An arginine sits at the center of this site on a bacterial YdhG-like domain-containing protein, and the starting nanobody met it with both greasy and polar side chains. All structures here were predicted, and each outcome came from comparing computed interfaces, with nothing measured.

Target sequence: MSTASPTIDEYLAKLPDASRMALRELLETIRATVPGMEERASRGVPFFRYRNRRVVGFGATARHLSFYIMEGEVLRTHAAELHGLDVSSTVIRFSSAKPLSRRLIRTLVLARIAEIDRALERSTSRSMSEKR

Starting nanobody, numbered sequentially along the chain: EVQLLESGGGLVQPGGSLRLSCAASGRTFSDLLMAWFRQAPGKERELVSEIQWSGSTNYADSVKGRFTISRDNSKNTLYLQMNSLKPEDTAVYYCNAFDYLDLPFKDYWGQGTLVTVSS

The two are predicted to dock like this:
Amino acid sequence: MSTASPTIDEYLAKLPDASRMALRELLETIRATVPGMEERASRGVPFFRYRNRRVVGFGATARHLSFYIMEGEVLRTHAAELHGLDVSSTVIRFSSAKPLSRRLIRTLVLARIAEIDRALERSTSRSMSEKR
Amino acid sequence: EVQLLESGGGLVQPGGSLRLSCAASGRTFSDLLMAWFRQAPGKERELVSEIQWSGSTNYADSVKGRFTISRDNSKNTLYLQMNSLKPEDTAVYYCNAFDYLDLPFKDYWGQGTLVTVSS
Repeated sequence: MSTASPTIDEYLAKLPDASRMALRELLETIRATVPGMEERASRGVPFFRYRNRRVVGFGATARHLSFYIMEGEVLRTHAAELHGLDVSSTVIRFSSAKPLSRRLIRTLVLARIAEIDRALERSTSRSMSEKR
Repeated sequence: EVQLLESGGGLVQPGGSLRLSCAASGRTFSDLLMAWFRQAPGKERELVSEIQWSGSTNYADSVKGRFTISRDNSKNTLYLQMNSLKPEDTAVYYCNAFDYLDLPFKDYWGQGTLVTVSS
């Protein structure tokens, strides 16, 4: 299904100008925060992977832009920092007229990276202590 | 939740045309990634075409130039115009809606409509 998916840059190129410019800025902030993450765009949803786990993603509809925390609990554990934003358990919705701050984006991306690192360290420690 | 109902399948001779429709109920049709898949006897279900909220489309190589996907958001309806039909287009055609507004992302499927291309 998604094996012929575009790159994130190709996905952005097909968007209306305002959406494209806003999501490009989000993309650049994510790339600068954690350089070298694996990039995917599947079923119209660009996202990033780190150590084989999904980190964050983004998308657009006719009505809004979305910033996803793909898995984990970051939006719940950082709820105080999301005051005033249109947030579900997994997504922050925003618009090109009211973009998310670079500081917030960096905070959330790094929080998700830390979640992934902790989960993988617990798994590694458990495997070593249980066997060999 | 999204419910999908396909129509327009049938028996047609090679070189003929059919237009499939998929009526969607539920909310947010205009935001969904809509698609047609098909499954021929003995084969896996495969993507035929998809259309994004923006109108951007993608086609399987086997149908490019013959099939046209379109959507009418005012009627919550997805279409597939199939021209120059060939026997290898014989399959059950399924409407698909992909809801990526929140996680987990969700696929919704119709029941399918049979297209038979036979002389």

That target residue, Arg43, lay against the binder's Leu33 and Phe98, hydrogen-bonded to Asn96 and formed a salt bridge with Asp107. The binder's Trp53 covered target Pro16 and Ala60 through Ala62, while Tyr100, Leu103 and Phe105 of CDR3 spread over the target surface around Val45, Tyr68 and Met70. Binder Asp31 and Asp102 paired with target Arg63 and Arg93, respectively.

The first variant, Asp31→Ser + Leu103→Asp, was predicted to weaken binding greatly. No reliable bound arrangement emerged. In the parent, Asp31 in CDR1 had balanced the charge of target Arg63, and Leu103 had rested on target Met70 and Thr90. Losing a salt bridge and placing a carboxylate beside a methionine could both have been costly.

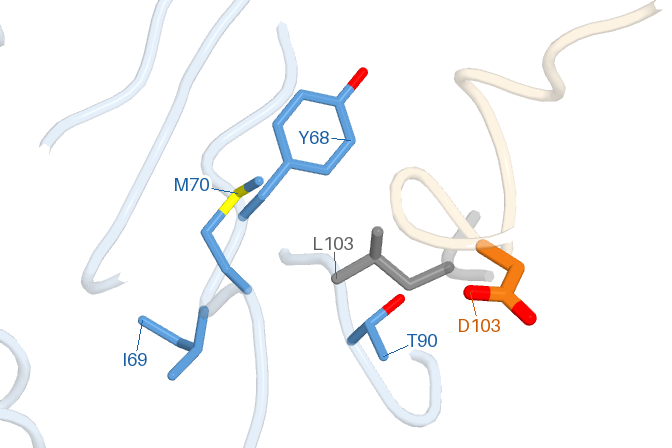
Leu103→Asp beside target Tyr68, Met70 and Thr90, with the old side chain gray, the new one orange and the target residues blue. Here and below, any dashes link polar atoms that lie close in one sampled model; only those that persist from model to model count as bonds in the text.

With Tyr100→Ala + Leu103→Arg, the modelled interface deteriorated sharply, leaving the binder's placement uncertain. Tyr100 had lain against target Val45 and Thr61 and hydrogen-bonded to the Ala60 backbone. Alanine cannot fill that space, and arginine brought positive charge toward an already basic site, so either mutation may have been responsible.

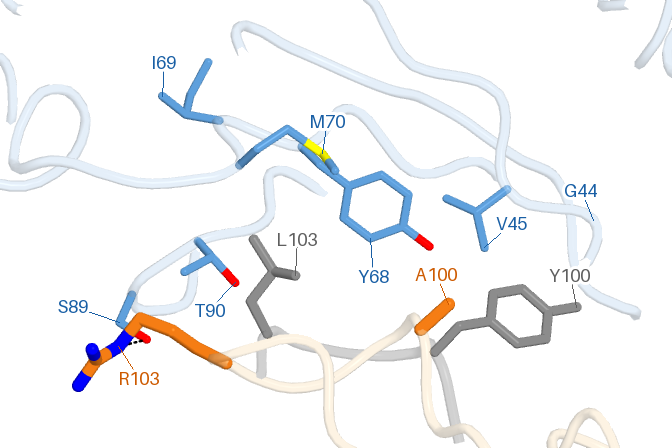
Tyr100→Ala and Leu103→Arg with target Val45, Tyr68, Met70 and Thr90.

Trp53→Val + Phe105→Tyr made the modelled interaction much weaker, with no dependable complex to inspect. Valine in CDR2 could offer neither tryptophan's broad face nor its side-chain hydrogen-bond donor for the target's Ala60 backbone. The added hydroxyl at 105 may also have fitted poorly near target Val45 and Met70.

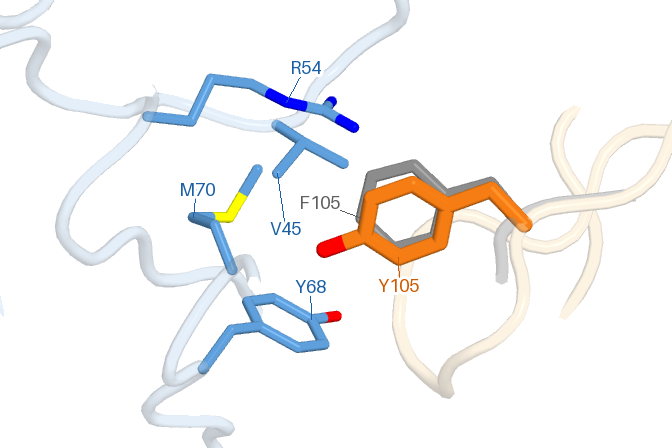
Phe105→Tyr, superimposed on the parent's pose, near target Val45, Arg54, Tyr68 and Met70.

Ser54→Gln + Asp107→Asn was predicted to strengthen binding. Ser54 in CDR2 had made no consistent contact, whereas the longer glutamine hydrogen-bonded to the backbone of target Lys14. In CDR3, Asn107 held target Arg43 by a hydrogen bond, and the arginine found a new salt-bridge partner in binder Glu50, which probably offset the lost charge. Binder Ser56 also settled against Lys14, although Tyr100 lost its bond to target Ala60. This variant became the parent.

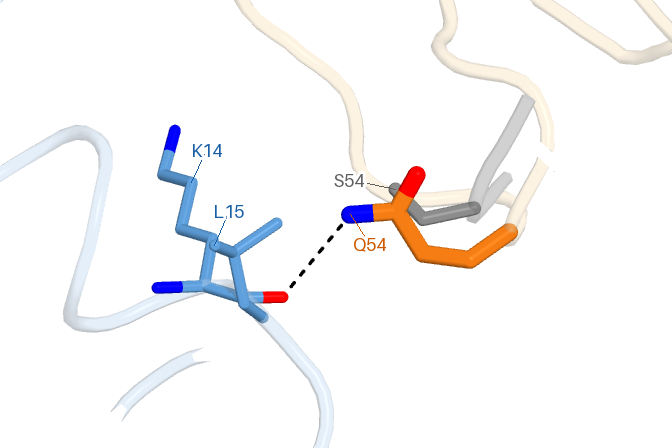
Ser54→Gln next to target Lys14 and Leu15.

Gln54→Leu left the modelled interaction far weaker, and the binder could not be placed with confidence. Leucine is similar in size to glutamine, but its side chain cannot hydrogen-bond to the target's Lys14 backbone. Since serine had been tolerated without that bond, the trouble may have been a hydrophobic group in a polar spot.

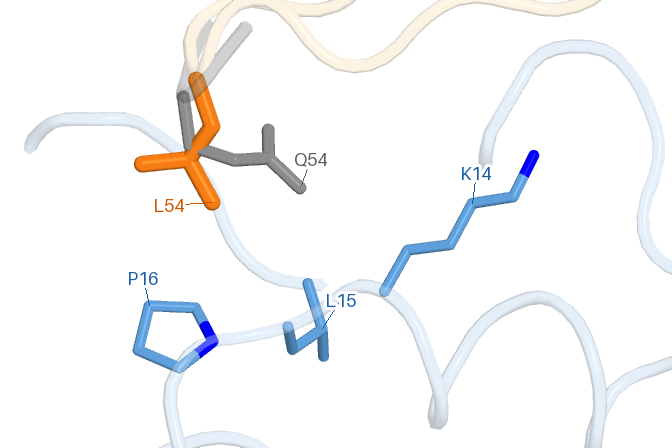
Gln54→Leu with target Lys14, Leu15 and Pro16.

After Glu50→Met + Leu103→Met, the modelled interface deteriorated. Met103 kept the leucine's contacts in this parent: packing with target Tyr68, Met70 and Thr90, plus a backbone hydrogen bond to Thr90. Met50 in CDR2 touched target Pro6 but gave up the salt bridge to Arg43, making the lost charge the likelier cause.

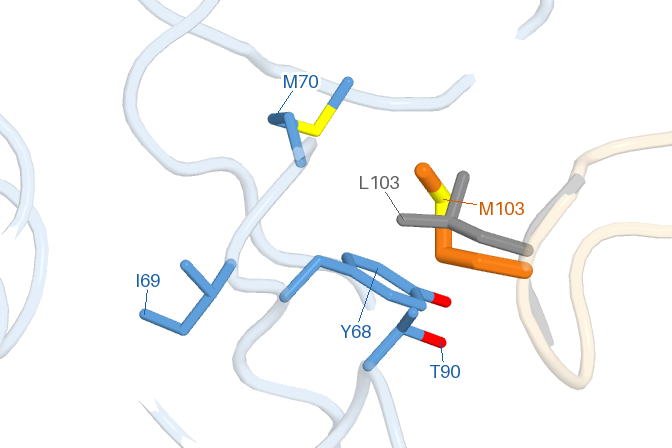
Leu103→Met among target Tyr68, Ile69, Met70 and Thr90.

Leu101→Gly + Leu103→Gly, both in CDR3, weakened the modelled interaction. Position 101 traded packing against target Thr61 for a backbone hydrogen bond to His64, and Gly103 only grazed target Thr90 and Val91. Binder Asp102 lost a hydrogen bond to target Ser88 and paired with Arg63, which also had the like charge of binder Arg27 nearby. Reduced packing and a floppier loop plausibly outweighed the new contacts.

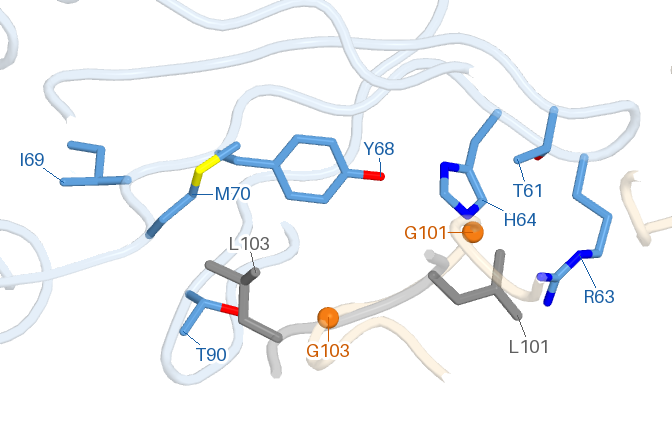
Leu101→Gly and Leu103→Gly with target Thr61, His64, Met70 and Thr90.

For Asn58→Gly + Phe105→Asn, predicted binding weakened drastically and no trustworthy pose remained. Asn58 in CDR2 had hydrogen-bonded to target Lys14, and Phe105 had sat on target Val45 and Tyr68. Glycine has no side chain for the first job, and a small amide seems a poor substitute in the second.

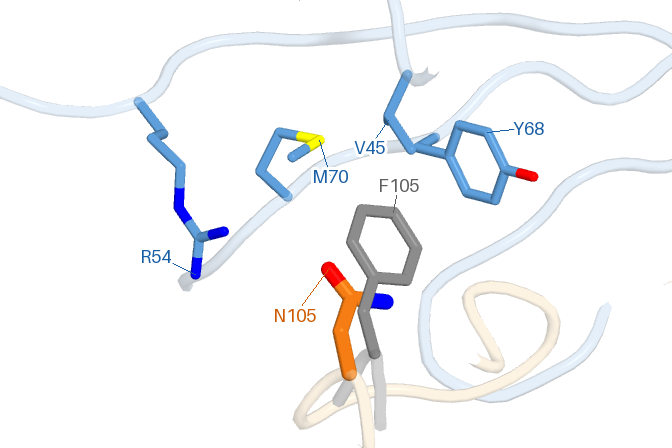
Phe105→Asn near target Val45, Arg54, Tyr68 and Met70.

Asp31→Ser + Phe105→Val also made the modelled interaction much weaker, with the binding geometry unresolved. Serine removed the charge facing target Arg63. Valine kept position 105 hydrophobic, but its short, branched side chain probably could not span target Val45 and Tyr68 as the ring had.

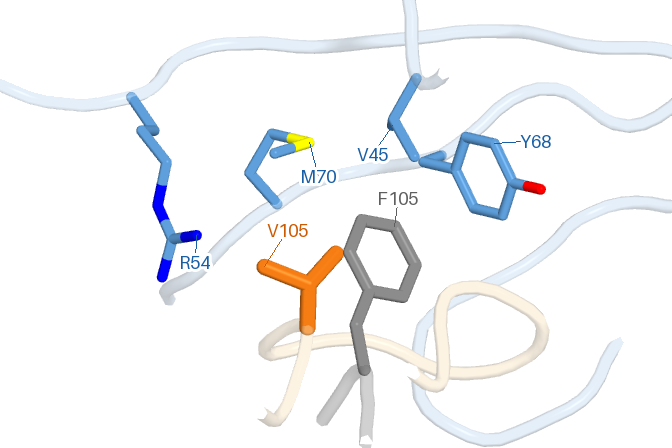
Phe105→Val alongside target Val45, Tyr68 and Met70.

Asn58→Gly + Phe98→Tyr was predicted to weaken binding. The ring at 98 in CDR3 still lay against target Arg43, while Gly58 lost the hydrogen bond to target Lys14. That was the visible loss, though a cost from the new hydroxyl could not be excluded. The same glycine had fared far worse alongside Phe105→Asn, suggesting that the ring at 105 mattered.

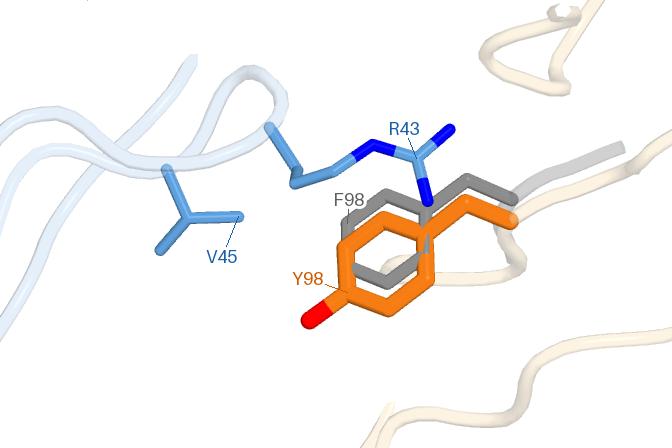
Phe98→Tyr beside target Arg43 and Val45.

With Gln52→Ser + Asn58→Tyr in CDR2, the modelled interface deteriorated severely. Gln52 had only brushed target Tyr11 and Leu15, while Asn58 had bonded to Lys14. A bulky tyrosine might have crowded that corner, but without a reliable structure the contacts did not explain so large a drop.

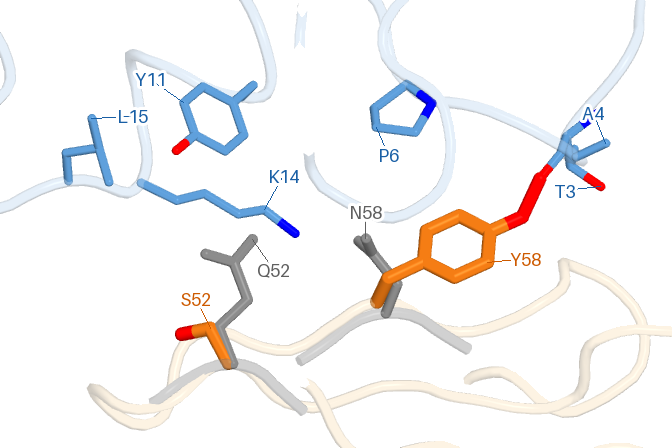
Gln52→Ser and Asn58→Tyr with target Pro6, Tyr11, Lys14 and Leu15.

Asp31→Ser on its own made the modelled interaction weaker. The salt bridge and packing with target Arg63 dwindled to a glancing touch, as expected of a short, neutral side chain. The loss was smaller than for Asp31→Ser + Phe105→Val on the same parent, implying that the valine had added damage.

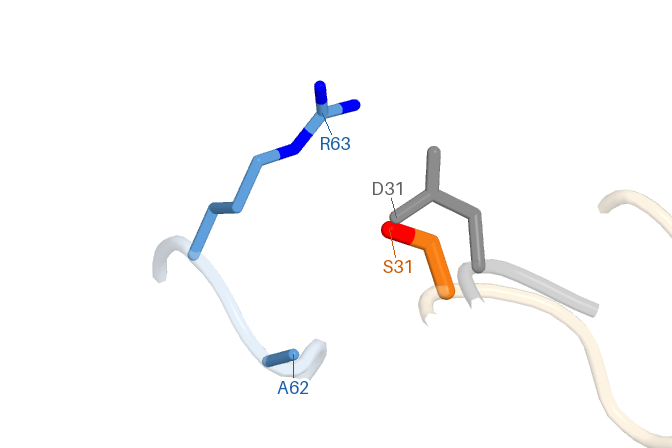
Asp31→Ser next to target Ala62 and Arg63.

Asn96→Lys + Leu103→Trp was predicted to weaken binding by a wide margin, and no convincing complex formed in the model. Asn96 in CDR3 had hydrogen-bonded to target Arg43, which a lysine would be expected to repel. Tryptophan may also have been too bulky for the surface at target Met70 and Thr90, but the effects were not separated.

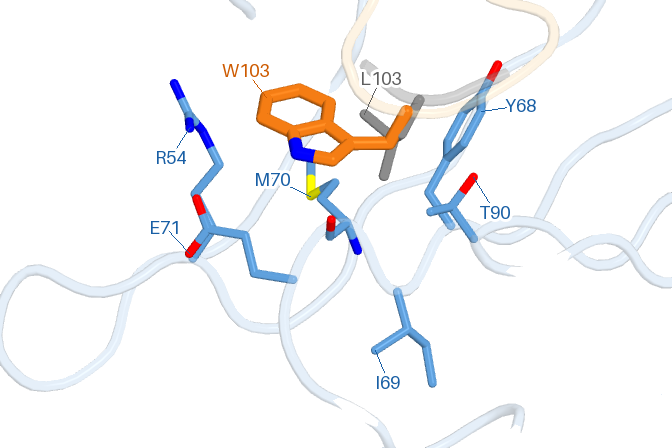
Leu103→Trp among target Arg54, Tyr68, Met70 and Thr90.

Following Asp31→Tyr, the modelled interaction got weaker. The ring still leaned on target Arg63 but could not form the salt bridge. Together with the serine result, this suggested that the position needed negative charge more than contact area.

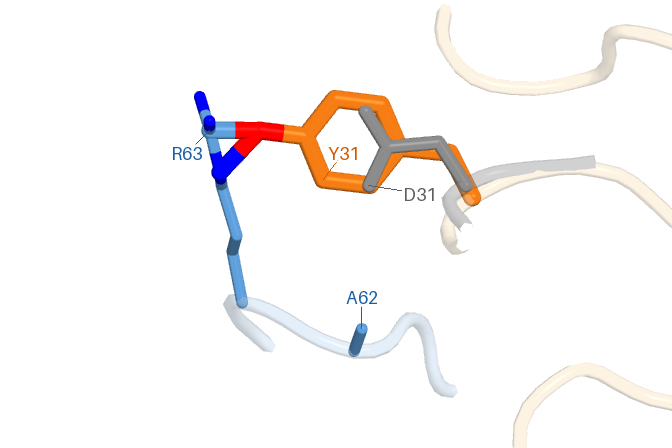
Asp31→Tyr with target Ala62 and Arg63.

Gln52→Arg + Phe105→Leu brought a steep deterioration of the modelled interface, with no clear docking position. Arginine added positive charge near the target segment carrying Lys14, and leucine removed the flat ring from target Val45 and Tyr68. Every replacement of Phe105 so far had fared badly, though always with a second mutation.

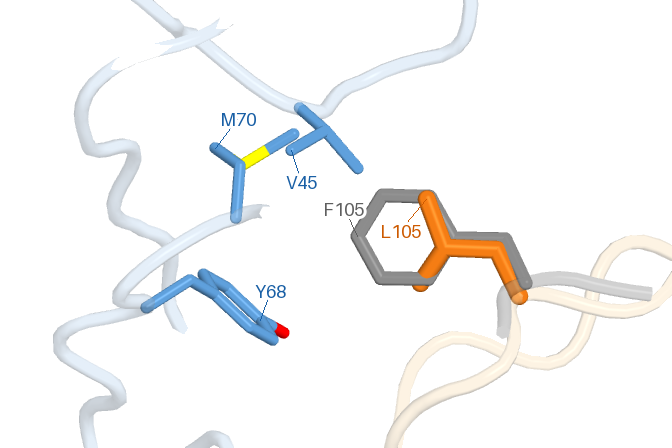
Phe105→Leu beside target Val45, Tyr68 and Met70.

With Leu33→Val + Leu103→Tyr, the modelled interface improved. Val33 in CDR1 drew back from target Arg43, while Tyr103 kept the packing with target Met70 and Thr90 and the backbone bond to Thr90, though not the Tyr68 contact. Binder Tyr100 regained its bond to target Ala60 and Phe105 reached Met70 again, while Gln54 lost its bond to target Lys14. CDR3 may have seated better, but neither mutation could be credited alone. Both were carried into the new parent.

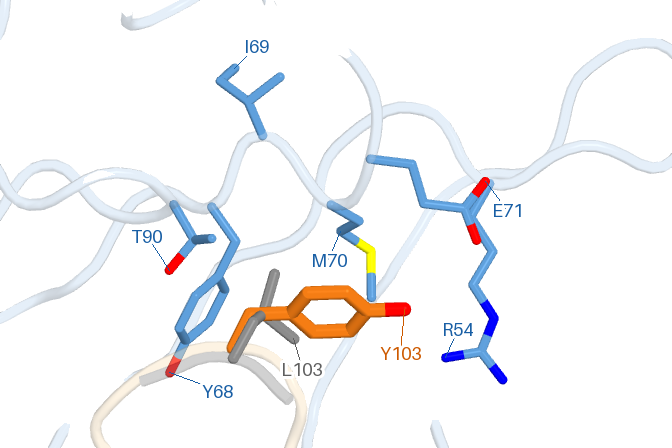
Leu103→Tyr among target Arg54, Tyr68, Met70 and Thr90.

Leu101→Tyr made the modelled interaction stronger and was kept. The leucine had merely skimmed target Thr61, His64, Tyr68, Val91 and Arg93. Tyrosine packed against His64 and Arg93, and its backbone hydrogen-bonded to Arg93. A flat ring probably suited the planar imidazole and guanidinium groups better than a branched chain did.

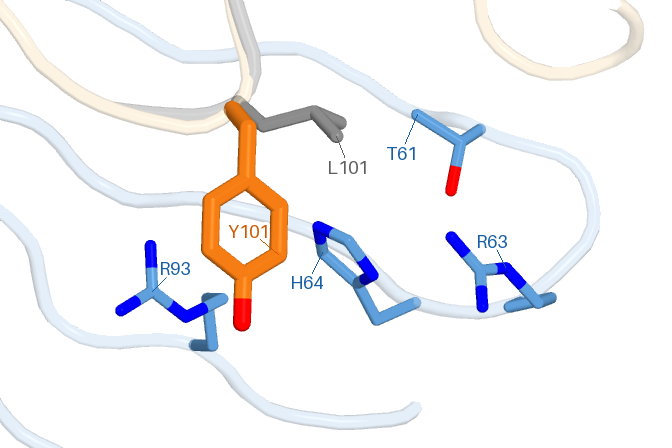
Leu101→Tyr with target Thr61, Arg63, His64 and Arg93.

That variant was the best overall, carrying Leu33→Val + Ser54→Gln + Leu101→Tyr + Leu103→Tyr + Asp107→Asn. Its modelled interaction was far stronger than the starting design's, and the interface was predicted with confidence.

Final sequence: EVQLLESGGGLVQPGGSLRLSCAASGRTFSDLVMAWFRQAPGKERELVSEIQWQGSTNYADSVKGRFTISRDNSKNTLYLQMNSLKPEDTAVYYCNAFDYYDYPFKNYWGQGTLVTVSS

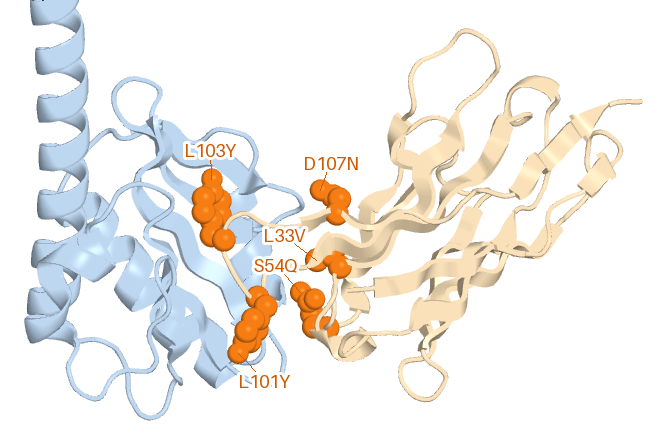
The whole final complex, with the target pale blue, the binder pale orange and the side chains that differ from the start as orange spheres.

The predictions favored a binder that met this target's arginines with acids and amides: Asp31 for Arg63, Asp102 for Arg93, and Glu50, Asn96 and Asn107 around Arg43, with Phe98 and framework Phe37 packed alongside. Aromatic residues carried most of the remaining interface. Trp53 and Tyr100 gripped the target's Ala60 and Thr61 stretch, Tyr101 lay on target His64 and Arg93, Tyr103 covered target Met70 while hydrogen-bonding to target Arg54, and Phe105 spanned target Val45, Tyr68 and Met70.

Single mutations gave the clearest evidence, favoring an acid at binder position 31, a polar side chain at 54 and tyrosine at 101. Paired mutations argued more tentatively against shrinking the rings at 53, 100 and 105, removing the acid at 50 or the amide at 58, putting a charge or glycine at 103, and adding positive charge opposite this basic surface.